# Side-chain replacements in a minibinder against MutT

The target is the DNA mismatch repair protein MutT from Pseudomonadota.

Target sequence: MRERRSARLFVVSPCRKVLLFRFVHKEGALAGHDHWATPGGGLEEGETFQVAAIRELREETGIQVSAVGESVANRRFPMLMPSGEMVISIEQYFVVRAQTQALSRSEWTAHETQVMADHHWWSADELRSTEKTVWPESIVAVLEAGVFESPTWNRALAP

Starting minibinder sequence: MSYKEKIELAREMTEKNLLLAIILYVILYSAFLAGGVQSGEITKEEGRLFREFNREFEEYLRRLQ

All structures and binding effects described here are computed predictions, not laboratory measurements.

## Y25T

Set against the starting design, Y25T is predicted to bind far more weakly. The binder's Tyr25, on helix 2, rests against Phe77 and Pro78 of the target, whereas the threonine candidate cannot be placed reliably. A short, β-branched side chain probably cannot cover this nonpolar patch as the aromatic ring does. The starting design remains the current lead.

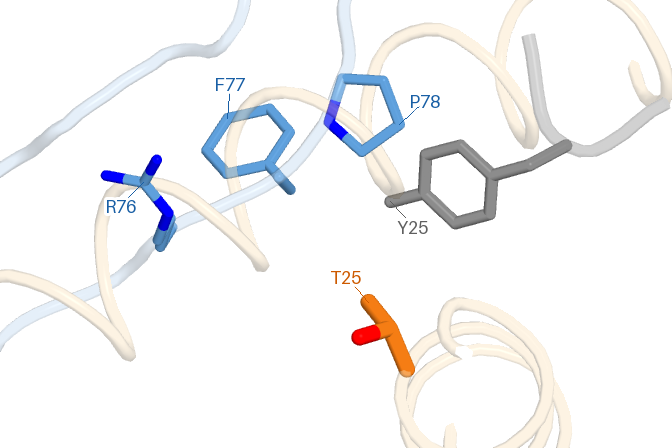
Y25T is laid onto the earlier design's pose, with the old side chain in gray, the new one in orange and target residues Arg76, Phe77 and Pro78 in blue. Dashes in these pictures mark polar contacts in a single prediction; only those that persist from model to model count as bonds in the text.

## E58F

Modeling suggests that, upon E58F, the binder loses much of its affinity. Glu58, on binder helix 3, forms a salt bridge with the target's Arg75 and lies against its Phe77. With phenylalanine there, no dependable binding geometry emerges. An aromatic neighbor might seem to invite another ring, but the lost charge pairing appears to matter more. Glu58 stays.

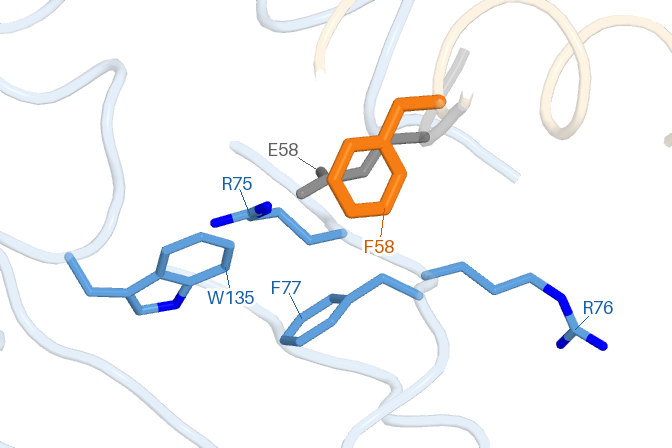
E58F is shown with target residues Arg75, Arg76, Phe77 and Trp135.

## L61M

The L61M candidate is likely to bind far more avidly than the current lead. On binder helix 3, Leu61 touches the target's Pro78. Methionine keeps that contact and adds a hydrogen bond from its own backbone to the target's Arg76.

Elsewhere, binder Leu33 gains contact with target Trp135, while hydrogen bonds from binder Tyr29 to target Trp135 and from the binder's Phe32 backbone to target Thr133 disappear. The flexible, unbranched methionine may let the helix settle more comfortably against the target strand. This candidate becomes the current lead.

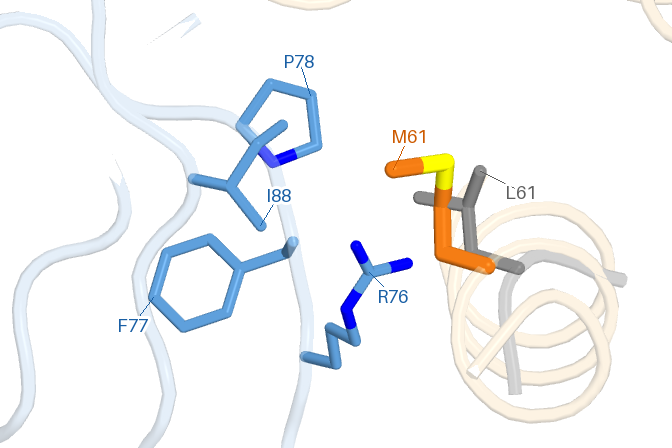
L61M is shown with target residues Arg76, Phe77, Pro78 and Ile88.

## N54F

Predicted engagement of the target wanes sharply with N54F. Asn54, on binder helix 3, touches the target's Trp135, and phenylalanine also reaches its Arg75, Phe77 and Glu137. Binder helix 2 picks up contacts too, but binder Val26 leaves target Pro78, binder Phe50 leaves target Trp135, and binder Gln38 loses a hydrogen bond to the target's Asp34 backbone. The bulky ring may win its contacts by disturbing the surrounding fit. Asn54 is retained.

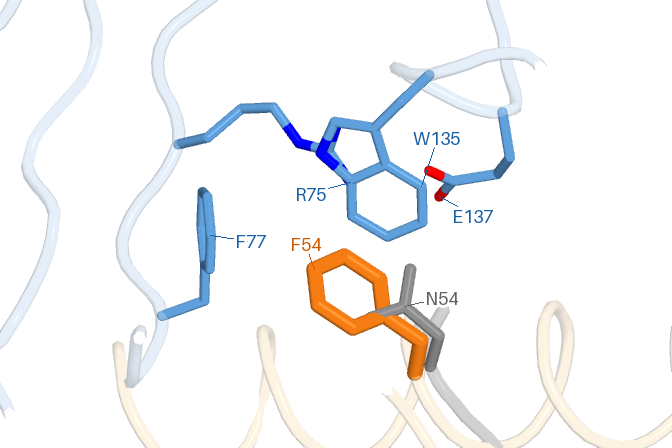
N54F is shown with target residues Arg75, Phe77, Trp135 and Glu137.

## I22M

Here I22M keeps predicted binding steady. Ile22, on binder helix 2, meets the target's Pro78, and the longer methionine extends to its Met1 as well. The hydrogen bonds lost with L61M return, but binder Leu33 and Phe50 slip away from target Trp135, among other shifts. Gains and losses seem to cancel, and the replacement is not carried forward.

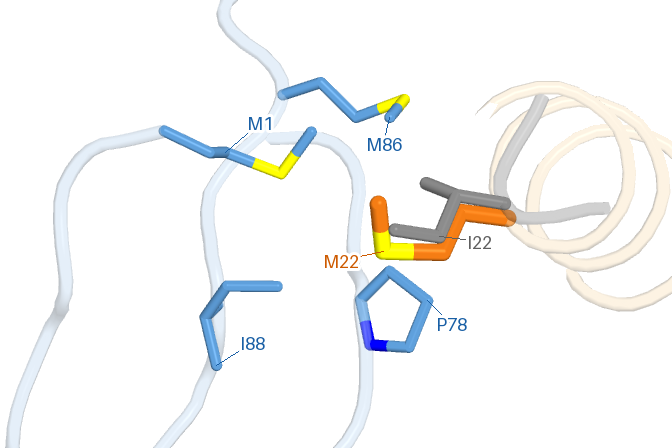
I22M is shown with target residues Met1, Pro78, Met86 and Ile88.

## E58D

For E58D, the model expects binding to hold. The shorter acid gives up the salt bridge to target Arg75 and the contact with target Phe77, yet it still touches Arg75 and forms a hydrogen bond to the target's Arg76 backbone. Nearby, binder Met61 moves from the target's Pro78 to its Arg76 and Ile88. A negative charge near Arg75 may therefore matter more than one exact geometry. The current lead keeps glutamate.

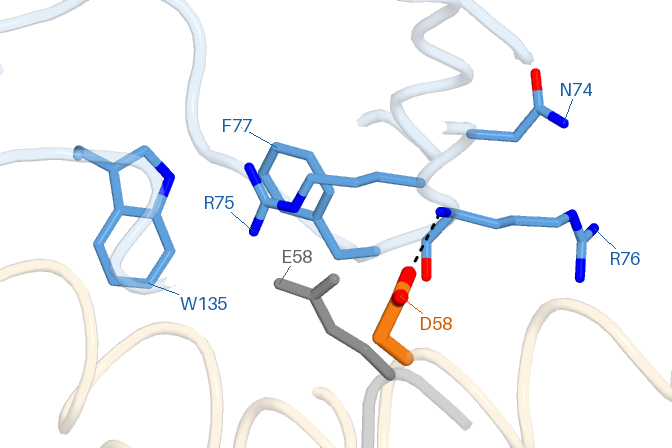
E58D is shown with target residues Asn74, Arg75, Arg76, Phe77 and Trp135.

## Y29Q

Compared with the current lead, Y29Q is predicted to bind more strongly. Tyr29, on binder helix 2, lies among the target's Phe77, Met79 and Trp135. Glutamine lets go of Phe77, keeps Met79 and Trp135, and forms a hydrogen bond to the backbone of target Pro78.

Even a largely nonpolar stretch of strand can expose polar backbone groups. Giving one of them an amide partner plausibly outweighs the loss of aromatic surface. Gln29 joins Met61 in the current lead.

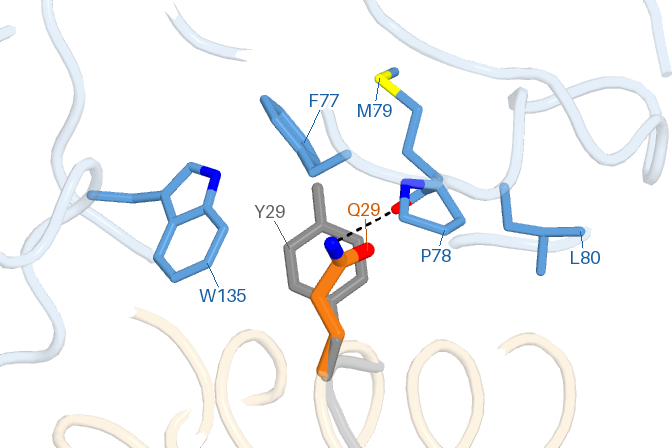
Y29Q is shown with target residues Phe77, Pro78, Met79, Leu80 and Trp135.

## E58K

Modeling indicates that E58K costs the binder a great deal of affinity. Lysine still touches the target's Phe77 and even forms a salt bridge with its Glu137, but it puts a positive charge beside target Arg75, the former partner of the binder's glutamate. Since aspartate is tolerated while phenylalanine and lysine are not, this position appears to need an acid. The candidate is set aside.

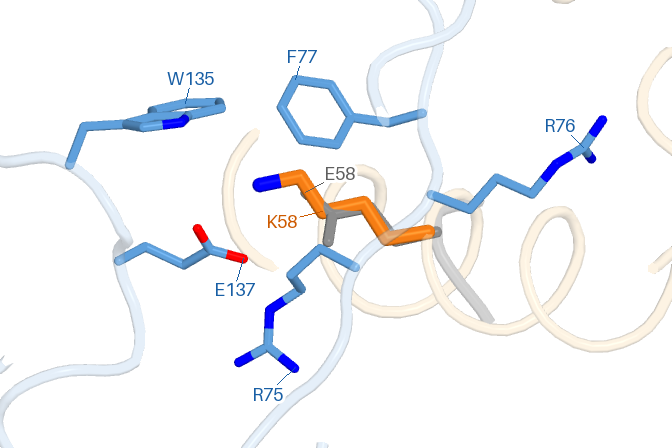
E58K is shown with target residues Arg75, Phe77, Trp135 and Glu137.

## I22M revisited

With Gln29 now in the binder, the I22M candidate is likely to bind about as well as the current lead. Methionine again adds the target's Met1 to the existing Pro78 contact. Binder Val26 gains target Met79 and Met86, while binder Gln29 loses target Trp135. The extra reach brings no evident benefit in either background, and Ile22 stays.

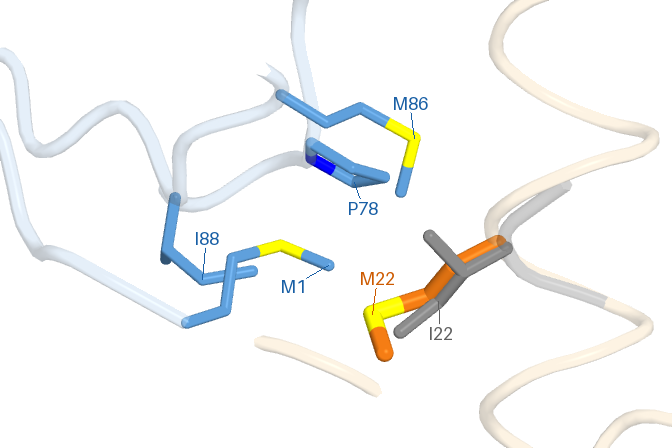
I22M is shown with target residues Met1, Pro78, Met86 and Ile88.

## Q29L

Computed engagement of the target wanes with Q29L. Leucine sits against the target's Phe77 and Trp135, but its side chain cannot make glutamine's hydrogen bond to the Pro78 backbone, and it no longer touches Met79. New contacts from binder Val26 to target Met79 and from the binder's Ser30 backbone to target His33 apparently do not compensate. Glutamine's advantage over both tyrosine and leucine points to the value of its hydrogen bond, and it is kept.

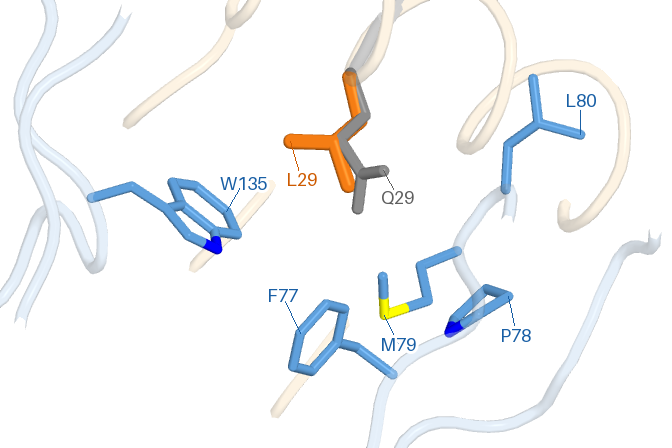
Q29L is shown with target residues Phe77, Pro78, Met79, Leu80 and Trp135.

## R51T

Here R51T leaves modeled binding about where it is. Arg51, on binder helix 3, touches the target's Glu137 without forming a salt bridge, and the much smaller threonine touches it too. The opposite charges look like a useful pair, but this result suggests that they contribute little. The current lead is unchanged.

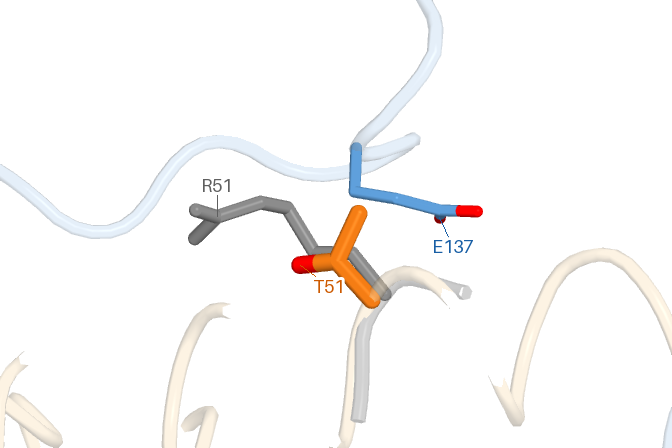
R51T is shown with target residue Glu137.

## R51L

For R51L, binding is expected to hold. Leucine likewise maintains contact with the target's Glu137, although binder Tyr25 loses target Phe77 and the binder's Phe32 backbone loses its hydrogen bond to target Thr133, which had returned with Y29Q. With charged, polar and aliphatic residues faring alike, binder position 51 appears permissive. Arginine remains.

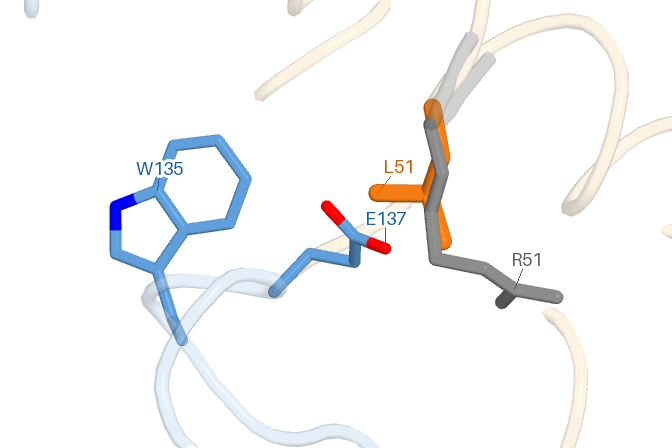
R51L is shown with target residues Trp135 and Glu137.

## L64W

Relative to the current lead, L64W is predicted to be equivalent. Leu64, at the end of binder helix 3, only grazes the target's Arg76, and tryptophan does no more. A large ring generally helps when it has a surface to bury itself against, and this peripheral position seems to offer little. The replacement is not adopted.

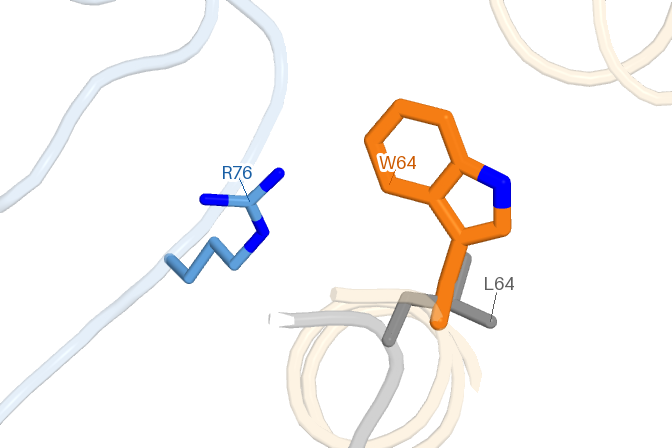
L64W is shown with target residue Arg76.

## Q65D

Modeling suggests that the binder retains its affinity upon Q65D. The binder's terminal Gln65 leans against the target's Arg76. Aspartate preserves that contact while bringing its negative charge close to the target's Glu3. Any repulsion may be softened by solvent and by the mobility of a chain end. Gln65 stays.

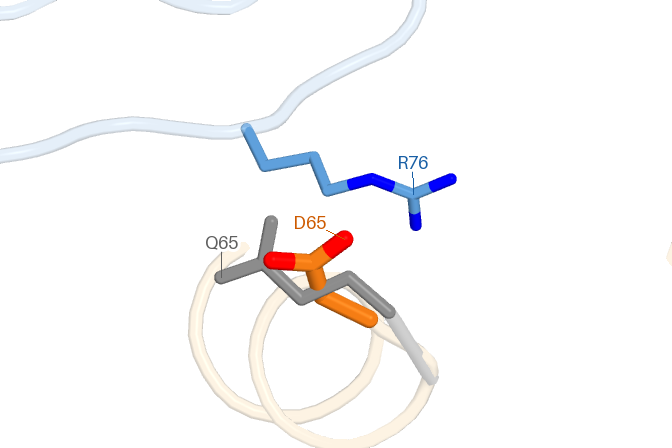
Q65D is shown with target residue Arg76.

## L33I

The L33I candidate is likely to bind far less avidly than the current lead. Leu33, on binder helix 2, nestles among the target's His33, His35 and Trp135, and its backbone is hydrogen-bonded to that of target Asp34. The isoleucine candidate yields no trustworthy arrangement of the complex, so the cause can only be inferred. Moving the branch next to the backbone may spoil both the side-chain fit and the backbone pairing, despite the unchanged size. Leucine is retained.

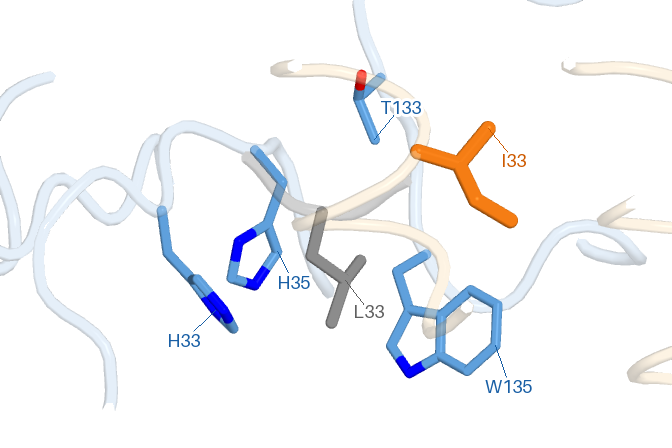
L33I is laid onto the earlier design's pose beside target residues His33, His35, Thr133 and Trp135.

## F32Y/R62Q

Predicted engagement of the target intensifies with F32Y/R62Q. On binder helix 2, Tyr32 reproduces phenylalanine's contacts with target Thr133 and Trp135, including the backbone hydrogen bond to Thr133. On binder helix 3, Arg62 only brushes the target's Asn74 and Arg76, whereas glutamine forms a hydrogen bond to the Asn74 backbone and rests against Arg76. Binder Ile22 also gains target Met1, and binder Glu58 comes near the like-charged target Glu137.

The new hydrogen bond and the removal of a positive charge near target arginines offer a plausible explanation, but neither replacement is tested alone, so neither can take the credit. Both enter the current lead.

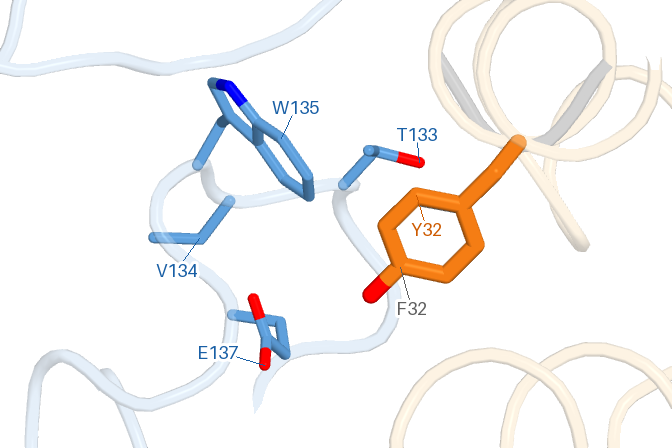
F32Y is shown with target residues Thr133, Val134, Trp135 and Glu137.

## Y25I/Q29M

Here Y25I/Q29M lowers predicted binding steeply. In the current lead, binder Tyr25 covers target Pro78, while binder Gln29 bonds to that proline's backbone and touches target Met79 and Trp135. The candidate has neither the ring nor the amide, and finds no convincing placement. The result agrees with those for Y25T and Q29L, although the loss cannot be divided between the two replacements. Neither is kept.

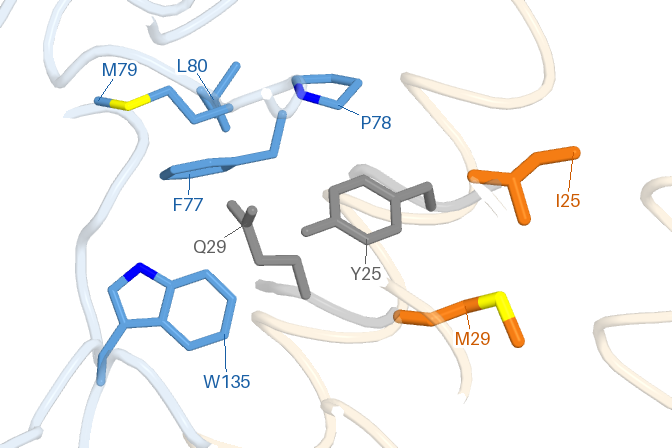
Y25I/Q29M is laid onto the earlier design's pose beside target residues Phe77, Pro78, Met79, Leu80 and Trp135.

## L33P

For L33P, the model expects binding to fall a long way. Proline touches the target's His33 and Thr133 but loses leucine's contacts with its His35 and Trp135, along with the backbone pairing to Asp34. Binder Gln29 and Asn54 also part from target Trp135, and new hydrogen bonds nearby do not rescue the candidate.

Proline lacks an amide hydrogen and restricts the backbone. Together with L33I, this suggests that both side-chain shape and backbone geometry matter here. Leu33 stays in the binder.

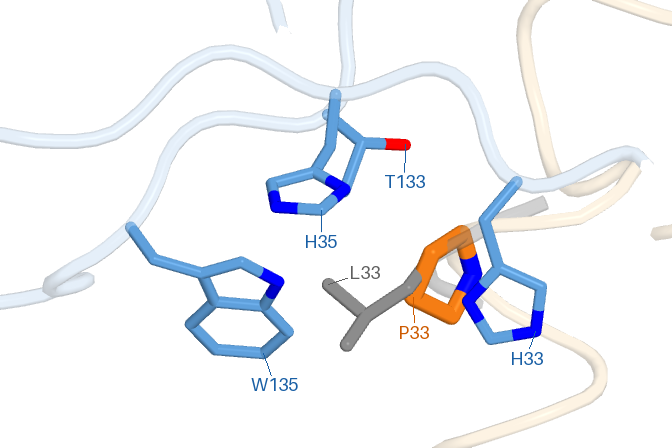
L33P is shown with target residues His33, His35, Thr133 and Trp135.

## F57M

Against the current lead, F57M is computed to bind about equally well. Phe57, on binder helix 3, lies against the target's Pro78, which methionine scarcely reaches. Binder Ile23 gains contact with target Met86, while the binder's Gly35 backbone loses a hydrogen bond to target Thr133. This ring seems more dispensable than that of binder Tyr25, although both meet the same proline. The current lead keeps Phe57.

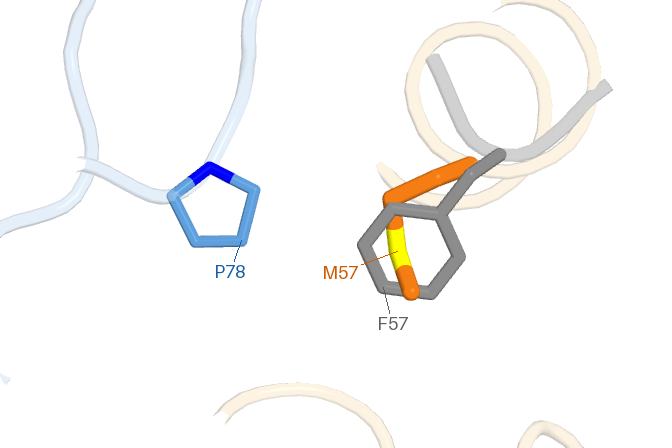
F57M is shown with target residue Pro78.

## The resulting design

The best design of the series carries Y29Q/F32Y/L61M/R62Q. It is predicted to bind far better than the starting design, and its interface is modeled with confidence.

Final sequence: MSYKEKIELAREMTEKNLLLAIILYVILQSAYLAGGVQSGEITKEEGRLFREFNREFEEYMQRLQ

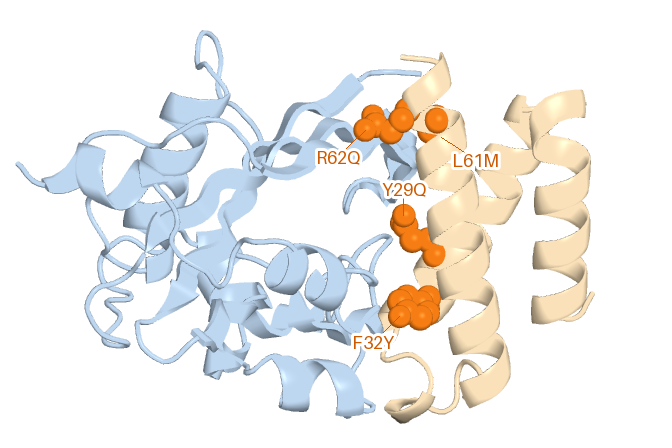
The final complex is shown with the target in pale blue, the binder in pale orange and the side chains that differ from the start as orange spheres.

## What MutT wants from a binder

The predictions favor a binder whose helices 2 and 3 cover the target's Phe77, Pro78, Met79 and Trp135 while supplying hydrogen bonds to exposed strand backbone. On helix 2, they favor tyrosine at position 25 against target Pro78, glutamine at 29 to bond with that proline's backbone, and leucine at 33 among the target's His33, His35 and Trp135. On helix 3, they favor the compact asparagine at 54, an acid at 58 beside target Arg75, and a flexible methionine at 61. Binder Tyr32 and Gln62 are favored as a pair.

Binder positions 22, 51, 57, 64 and 65 accept the replacements tried, with no clear predicted gain. The changes to avoid are a small β-branched residue at 25, leucine in place of the amide at 29, isoleucine or proline at 33, a bulky ring at 54, and an aromatic or positive side chain at 58. Overall, the predictions reward matched shape, charge and hydrogen bonding more than added bulk.